Designing a nanobody against alkylmercury lyase

Our target is alkylmercury lyase from Mycobacteriales, possibly a single domain of it: MMNLEILYVPGCPNAAVLDQRLRRAATGQPMELHIAHRVVEDVDRARVTGMAGSPTLLVDGRDPFAIPGQAPSLSCRLYPREDGGLDGAPSVAVLHEALFPLAARS

Our starting binder is this nanobody: EVQLVESGGGLVKPGGSLRLSCAASGFTLGRQNSFWFRQAPGKEREFVSAIFGRVLRGYADSVKGRFTISRDNAKNSLYLQMNSLRAEDTAVYYCVTIIWTSSGEETYWGQGTLVTVSS

The two are predicted to dock like this:
């Protein structure tokens, strides 16, 4: 079982996008997912929860896209795309690798 | 023992290019999240670039389009190609890797390599 948390600010449209992409990334996998949505409304809560911009994904309590020294933030979080652009959430392919780091099995 | 050793720094004129290398030993880079940070004199360390897992690369806005992070798993090395260098790129550049051990997550920093961009 995998415990996923989506940390987001009120009204963030990308929280739903992240949820949808996570579910697509897990399609066809035998692993059970628990996805919790956690609203974060202030910087002190962002610091405690580890939100580094909205939305933040935690996979079993860990941000797979964490940058050392990243600051807690209520701002929109942008994720690089494989083609060089920016997106409000990681792609399905990127999420699949973060959830199922296949390199550990091969 | 885990070590990260940067090289390739030096003096270069504005508009020039440098390629930084980071040789890792004591662990395998292949799946680790790895980063370049820099610290200019009198300033705090700042994020430059990241490689997450196998495919995802990120860049600070100030270097986007000019710098490219890469990793060569056969050489267990991380690289930063720096093009169109500017005076404000002058800094000590650090290789950084997050490693998962049986005791948890640990962050390792190299000693740094100096890049000076000057006429």
């Amino acid at each position: 079982m995998m415990n996923l948390e989506i940390l987001y600010v009120p009204g963030c449209p990308n929280a739903a996008v992240l949820d949808q992409r996570l579910r697509r990334a897990a399609t066809g996998q035998p692993m059970e997912l628990h996805i919790a949505h956690r609203v974060v409304e202030d910087v002190d809560r962002a610091r405690v929860t580890g939100m580094a911009g909205s939305p933040t994904l935690l996979v079993d309590g860990r941000d797979p896209f964490a940058i050392p020294g990243q600051a807690p933030s209520l701002s929109c979080r942008l994720y690089p795309r494989e083609d060089g652009g920016l997106d409000g959430a990681p792609s399905v392919a990127v999420l699949h690798e973060a959830l199922f780091p296949l390199a550990a099995r091969s | 023992e885990v070590q990260l050793v940067e090289s390739g720094g030096g003096l270069v004129k504005p508009g020039g290019s440098l390629r930084l290398s980071c040789a890792a030993s004591g662990f395998t880079l292949g799946r680790q999240n790895s980063f370049w940070f820099r610290q200019a004199p009198g300033k705090e360390r700042e994020f430059v670039s990241a490689i997450f897992g196998r495919v995802l690369r990120g860049y600070a806005d100030s270097v986007k389009g000019r710098f490219t992070i890469s990793r060569d798993n056969a050489k267990n090395s991380l690289y930063l190609q720096m093009n169109s260098l500017r005076a404000e790129d002058t800094a000590v550049y650090y290789c950084v890797t997050i490693i998962w051990t049986s005791s948890g997550e640990e962050t390792y920093w190299g000693q740094g390599t100096l890049v000076t961009v000057s006429s």

Let's look at the site, numbering each chain sequentially rather than by an antibody scheme. A target loop presents a nonpolar stretch, P64 to P68, with R62 nearby. The nanobody covers that stretch with F35, F37, F47, F52, I98 and T107, and its N33 hydrogen-bonds to the loop's backbone. CDR2 also reaches the target's P80, on a strand, and V94 and E97, in a helical region.

Every outcome here comes from scoring the interface of a predicted structure, and nothing is measured. Each candidate is made from the best design so far, the incumbent, and compared with it.

(1) We begin with N to A at position 33 in CDR1 and R to N at position 54 in CDR2. The modelled interface deteriorates sharply. Alanine cannot make a side-chain hydrogen bond to the backbone of target P64, and asparagine lacks the charge for R54's salt bridge with target E97. The candidate cannot be placed reliably on the target, and either loss could be responsible.

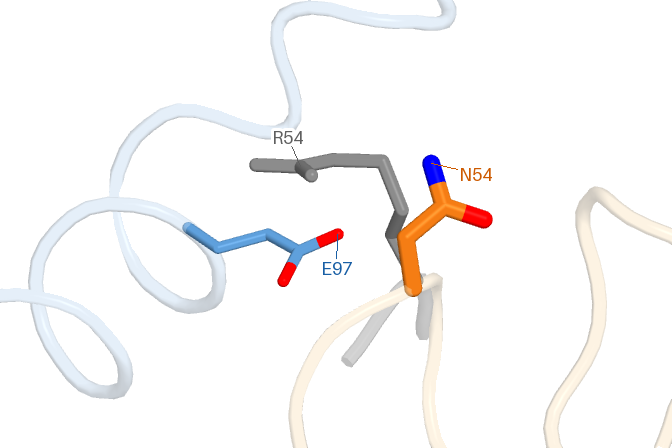
R to N at position 54 beside target E97, laid onto the earlier design's pose, with the old side chain gray, the new one orange and the target blue. In every panel, a dashed line is a polar contact in that particular model; the discussion ignores those that don't recur across predictions.

(2) With E to N at position 105 in CDR3, the candidate comes out far behind in the prediction. E105 only grazes target R62, yet with asparagine the model finds no convincing binding position. A negative charge near that arginine may help, although so light a contact hardly explains so large an effect.

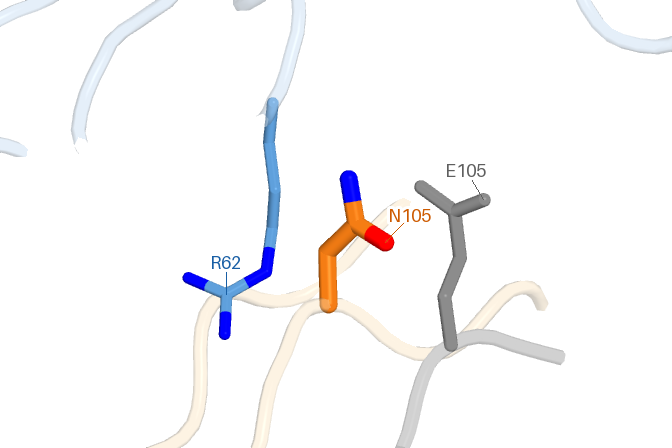
E to N at position 105, beside target R62.

(3) Next is W to Y at position 100 in CDR3, and the prediction is about level. Both rings rest against target R62. Aromatic faces generally suit arginine's flat, charged end, and the smaller ring seems to serve about as well. The incumbent stays, with W100.

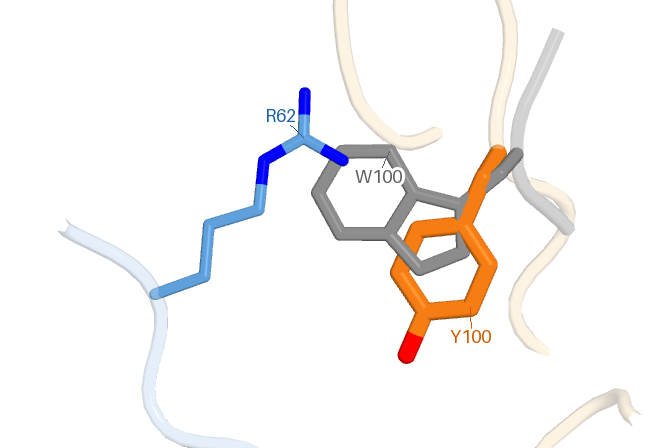
W to Y at position 100, beside target R62.

(4) We change Q to N at position 32 in CDR1, and the modelled interface improves. Neither amide makes a lasting contact with the target, but the binder's neighboring R31 now lies against target R105. Shortening the side chain may therefore act indirectly, through the way CDR1 sits. We carry N32 forward.

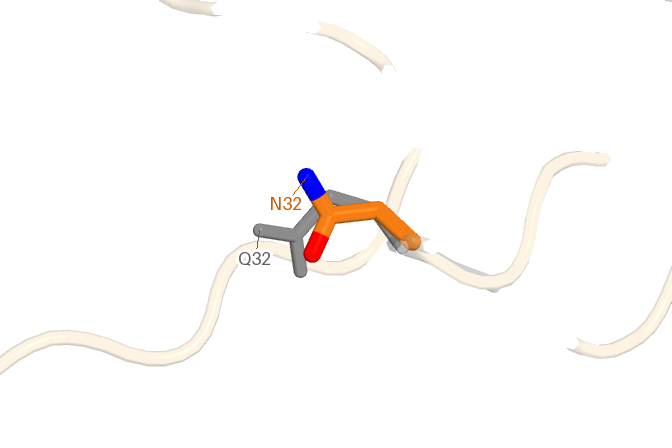
Q to N at position 32, with no target residue close enough to draw.

(5) L to F at position 56 in CDR2 makes the nanobody much less likely to bind, by the model. Leucine fits against target P80 and V94, whereas the phenylalanine candidate has no dependable placement. Both side chains are hydrophobic, so the likely trouble is the size and rigidity of the ring.

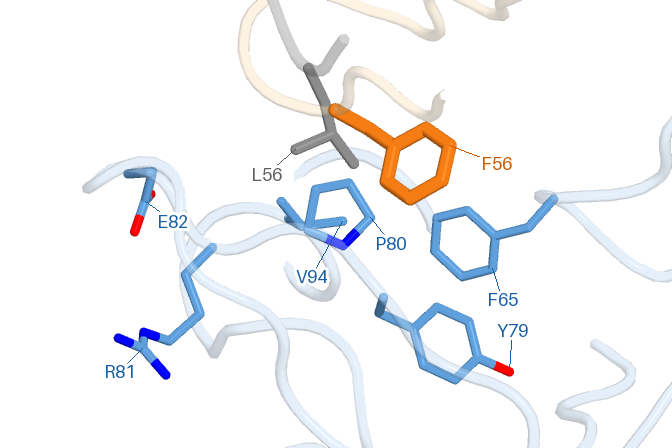
L to F at position 56, among target residues including F65, P80 and V94.

(6) Now take R to Y at position 54 in CDR2, which underperforms in silico. The backbone here keeps its hydrogen bond to target E97, and the ring adds contact with target E97 and R105. Meanwhile, binder R31 shifts from target R105 to P101. The added packing may not make up for removing a positive charge near the glutamate.

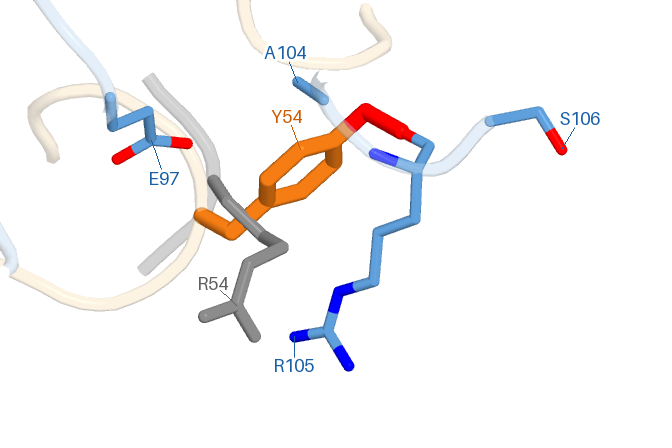
R to Y at position 54, with target E97, A104, R105 and S106.

(7) This candidate combines G to R at position 30 in CDR1 with G to F at position 58 in CDR2, and it comes out ahead in the prediction. Where glycine scarcely reaches target P80, F58 lies against both I67 and P80. Position 30 has no stable contact before or after, and binder T107 loses its contact with target P68. A ring spanning nonpolar residues is an appealing explanation, but we cannot divide the credit. Both changes enter the incumbent.

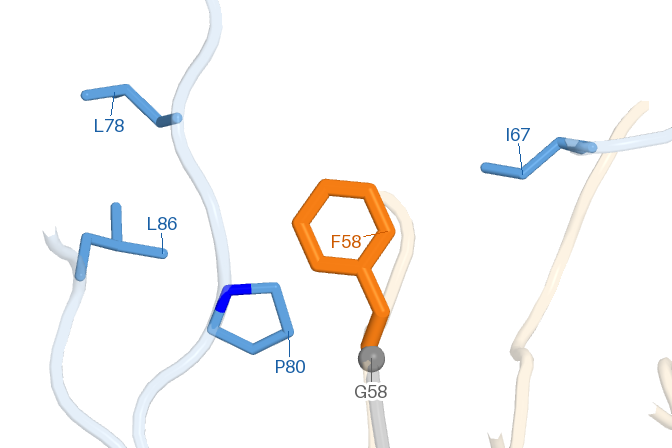
G to F at position 58, with target I67, L78, P80 and L86.

(8) On this new background we see R to Y at position 54 again, and it is inferior by the score. The backbone hydrogen bond to target E97 survives, and tyrosine also leans on that residue. Getting the same result in both settings supports the idea that a positive side chain suits this spot better than a neutral ring.

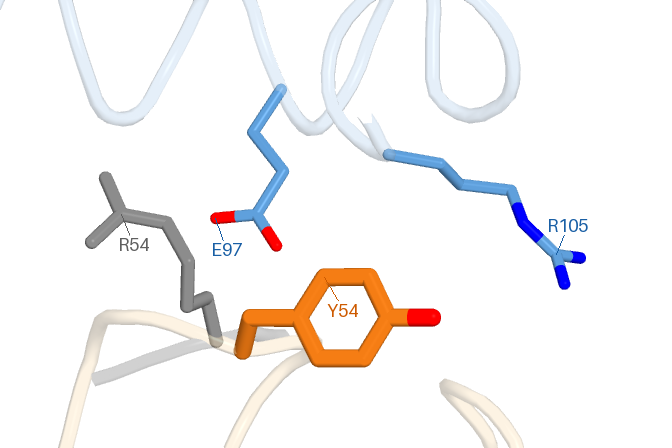
R to Y at position 54, with target E97 and R105.

(9) Changing L to V at position 56 in CDR2 leaves the candidate far behind in the prediction. In the incumbent, leucine reaches target F65, P80, R81 and V94. Valine keeps only P80 and V94, and binder R30 now sits near the similarly charged target R105. Valine appears too short for a space where phenylalanine may be too bulky.

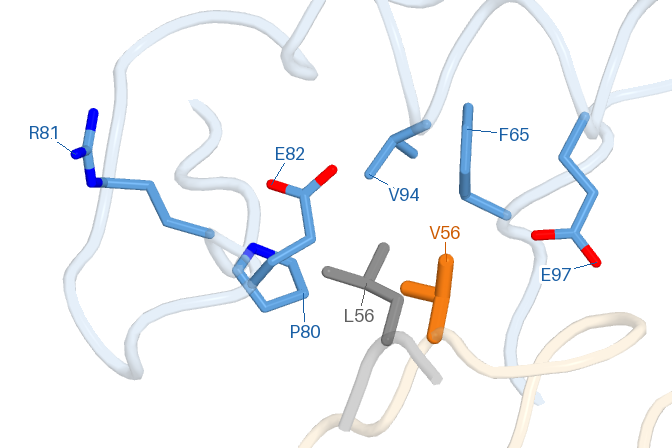
L to V at position 56, among target residues including F65, P80, R81 and V94.

(10) Here we have F to L at position 35 in CDR1 and G to M at position 53 in CDR2. The modelled interface deteriorates greatly. L35 still meets target I67 and P68, and methionine reaches target F65, E97 and A98, where glycine only brushed E97. However, binder F52 and F58 both lose target I67, with F52 picking up A66. A looser hold on that loop may be the cost, and either change could cause it.

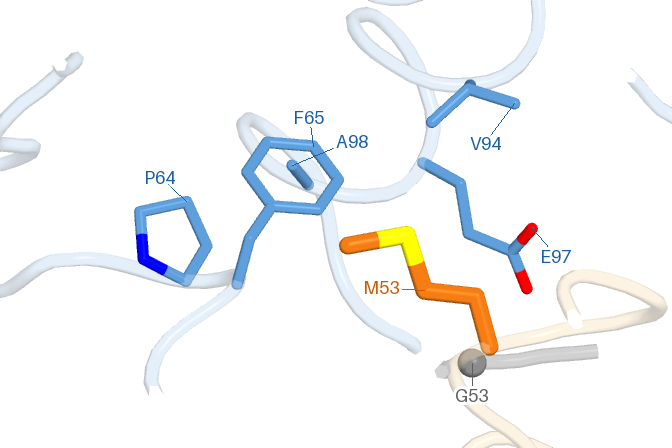
G to M at position 53, with target P64, F65, V94, E97 and A98.

(11) Within CDR1, R to N at position 31 comes with F to I at position 35, and the pair is far inferior by the score. In the incumbent, R31 forms a salt bridge with target E97, and F35 covers target I67 and P68. The candidate gives up both the charge and the ring and yields no trustworthy complex, so we cannot tell which matters more.

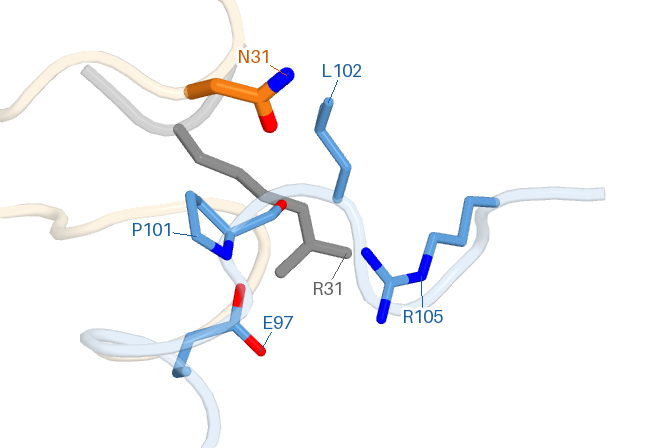
R to N at position 31, with target E97, P101, L102 and R105.

(12) G to L at position 53 in CDR2 outperforms the incumbent in silico. Glycine makes only glancing contact with target E97, while leucine settles against E97 and A98. It plausibly fills a gap beside the helix, where alanine and the carbon stem of glutamate offer nonpolar surface. We carry L53 forward.

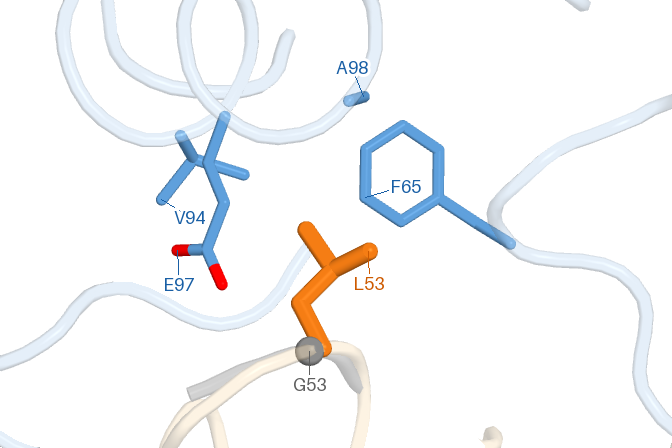
G to L at position 53, with target F65, V94, E97 and A98.

(13) With L to I at position 53, binding becomes much less likely, by the model. Isoleucine still contacts target E97 and A98, but the polar contacts around it rearrange. Binder R31 loses its salt bridge to E97, and binder R54 trades its backbone hydrogen bond for packing and a salt bridge with that same glutamate. Branching closer to the backbone may disturb how the loops meet the helix.

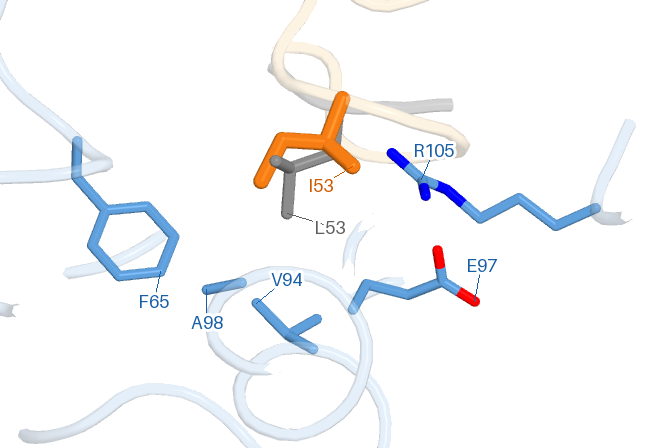
L to I at position 53, among target residues including E97, A98 and R105.

(14) Consider R to M at position 57 in CDR2 together with E to Y at position 105 in CDR3. This candidate underperforms badly in silico. R57 had skimmed target P80 and E105 had rested on target R62, but neither replacement holds a contact. Binder R31 loses its salt bridge to target E97, and binder F58 leaves target I67. New contacts, from binder R54, V96 and I98 to target E97, P68 and A66 respectively, apparently do not compensate. The result echoes candidate 2, though position 57 may share the blame.

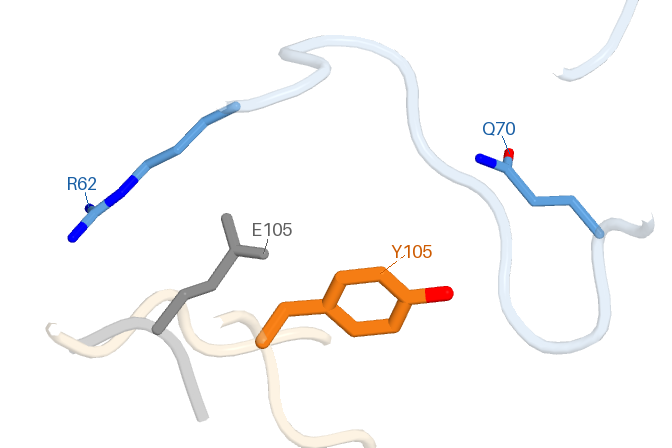
E to Y at position 105, with target R62 and Q70.

(15) We return to L to V at position 56, now with L53 in place, and the modelled interface deteriorates steeply. Leucine here spans target P80, R81, E82 and V94, while valine lets go of R81 and E82. Once more, leucine's extra reach seems important.

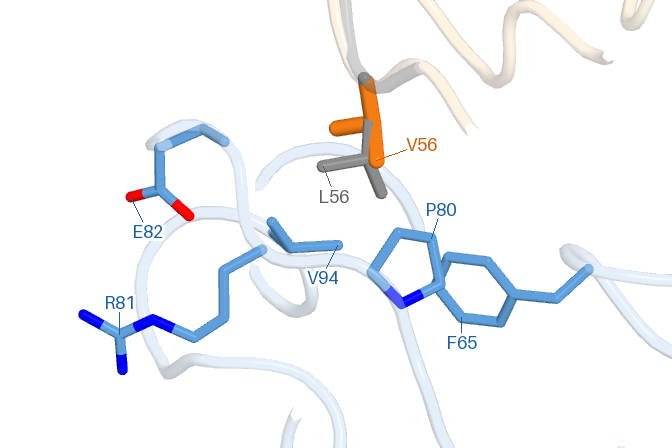
L to V at position 56, with target F65, P80, R81, E82 and V94.

(16) F to M at position 35 in CDR1 is greatly inferior by the score. The ring had lain against target I67 and P68, and with methionine the model cannot place the nanobody with any certainty. This time position 35 changes alone, which suggests that a flexible hydrophobic chain is no substitute for a flat aromatic face against proline. That also fits the paired changes in candidates 10 and 11.

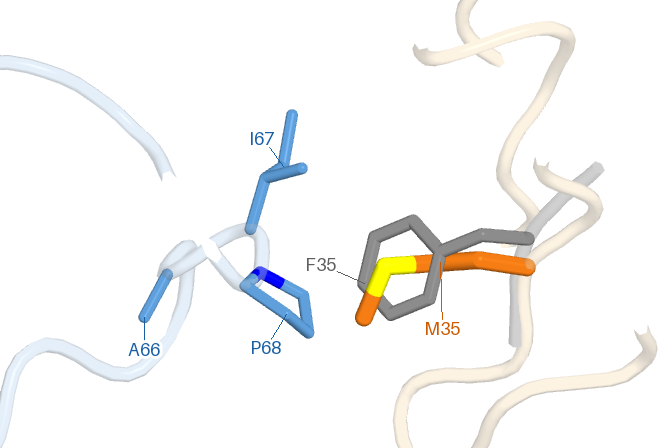
F to M at position 35, with target A66, I67 and P68.

(17) After R to S at position 30 in CDR1, the prediction puts the candidate far behind. You might expect relief, since R30 sits near the positive target R105 and serine makes no persistent contact. But binder R31 loses its salt bridge and binder R54 its backbone hydrogen bond, both with target E97, and binder L56 loses target E82. R30 may support the surrounding arrangement, although its own contacts do not show how.

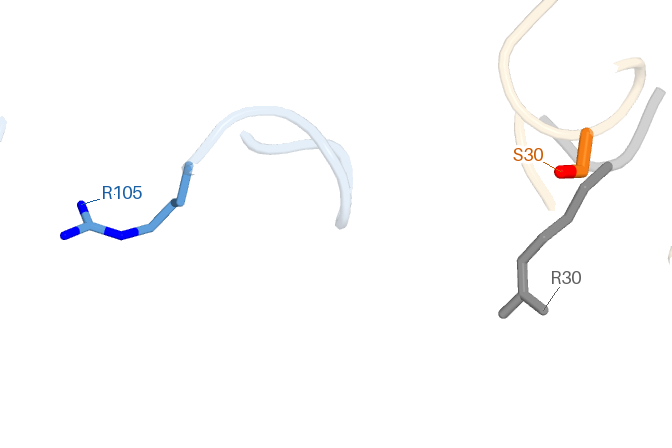
R to S at position 30, beside target R105.

(18) T to D at position 107 in CDR3 underperforms by a wide margin in silico. In this incumbent, threonine lies against target P68, which aspartate hardly reaches. Trading threonine's methyl-bearing side chain for a carboxylate probably weakens the packing and puts a charge beside a nonpolar ring.

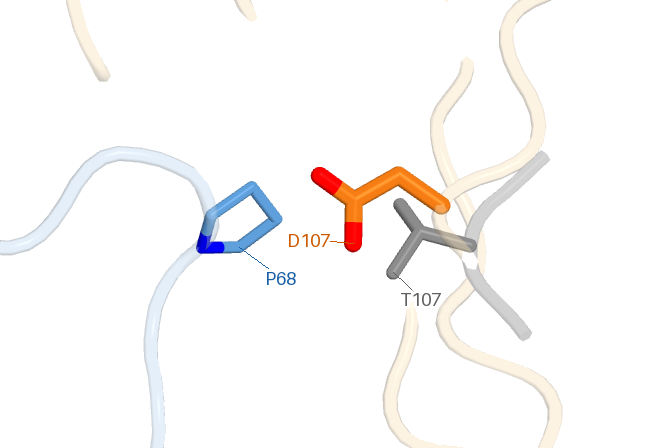
T to D at position 107, beside target P68.

The best design overall is candidate 12, which carries N32, R30, F58 and L53 and comes out far ahead of the start, with a confidently predicted interface. Here is its sequence: EVQLVESGGGLVKPGGSLRLSCAASGFTLRRNNSFWFRQAPGKEREFVSAIFLRVLRFYADSVKGRFTISRDNAKNSLYLQMNSLRAEDTAVYYCVTIIWTSSGEETYWGQGTLVTVSS

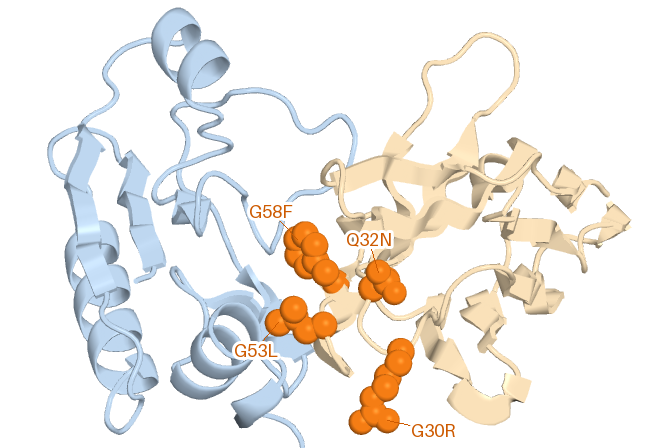
The whole final complex, with the target pale blue, the binder pale orange and the side chains that differ from the start as orange spheres.

So what does this target want? The predictions favor aromatic cover over its I67 and P68, supplied by binder F35, F37, F47, F52 and F58, with I98 and T107 alongside. F58 also extends to target P80 and L86. Among these rings, only F35 is tested alone. In CDR2, the predictions favor leucine at position 53, against target E97 and A98, and at position 56, against target P80 to E82 and V94.

Around that core, they favor polar partners: binder R31 and R54 at target E97, and binder E105 by target R62. Binder N33 and K64 hydrogen-bond to the target backbone at P64 and G84, though neither is tested alone. Binder R30 and N32 seem to help indirectly, and position 100 accepts either W or Y.

By the model, the things to avoid are losing the ring at binder position 35, isoleucine at 53, tyrosine at 54, valine or phenylalanine at 56, serine at 30, losing the acid at 105 and adding one at 107. At the nonpolar positions, the predictions favor a particular shape, and hydrophobicity alone is not enough.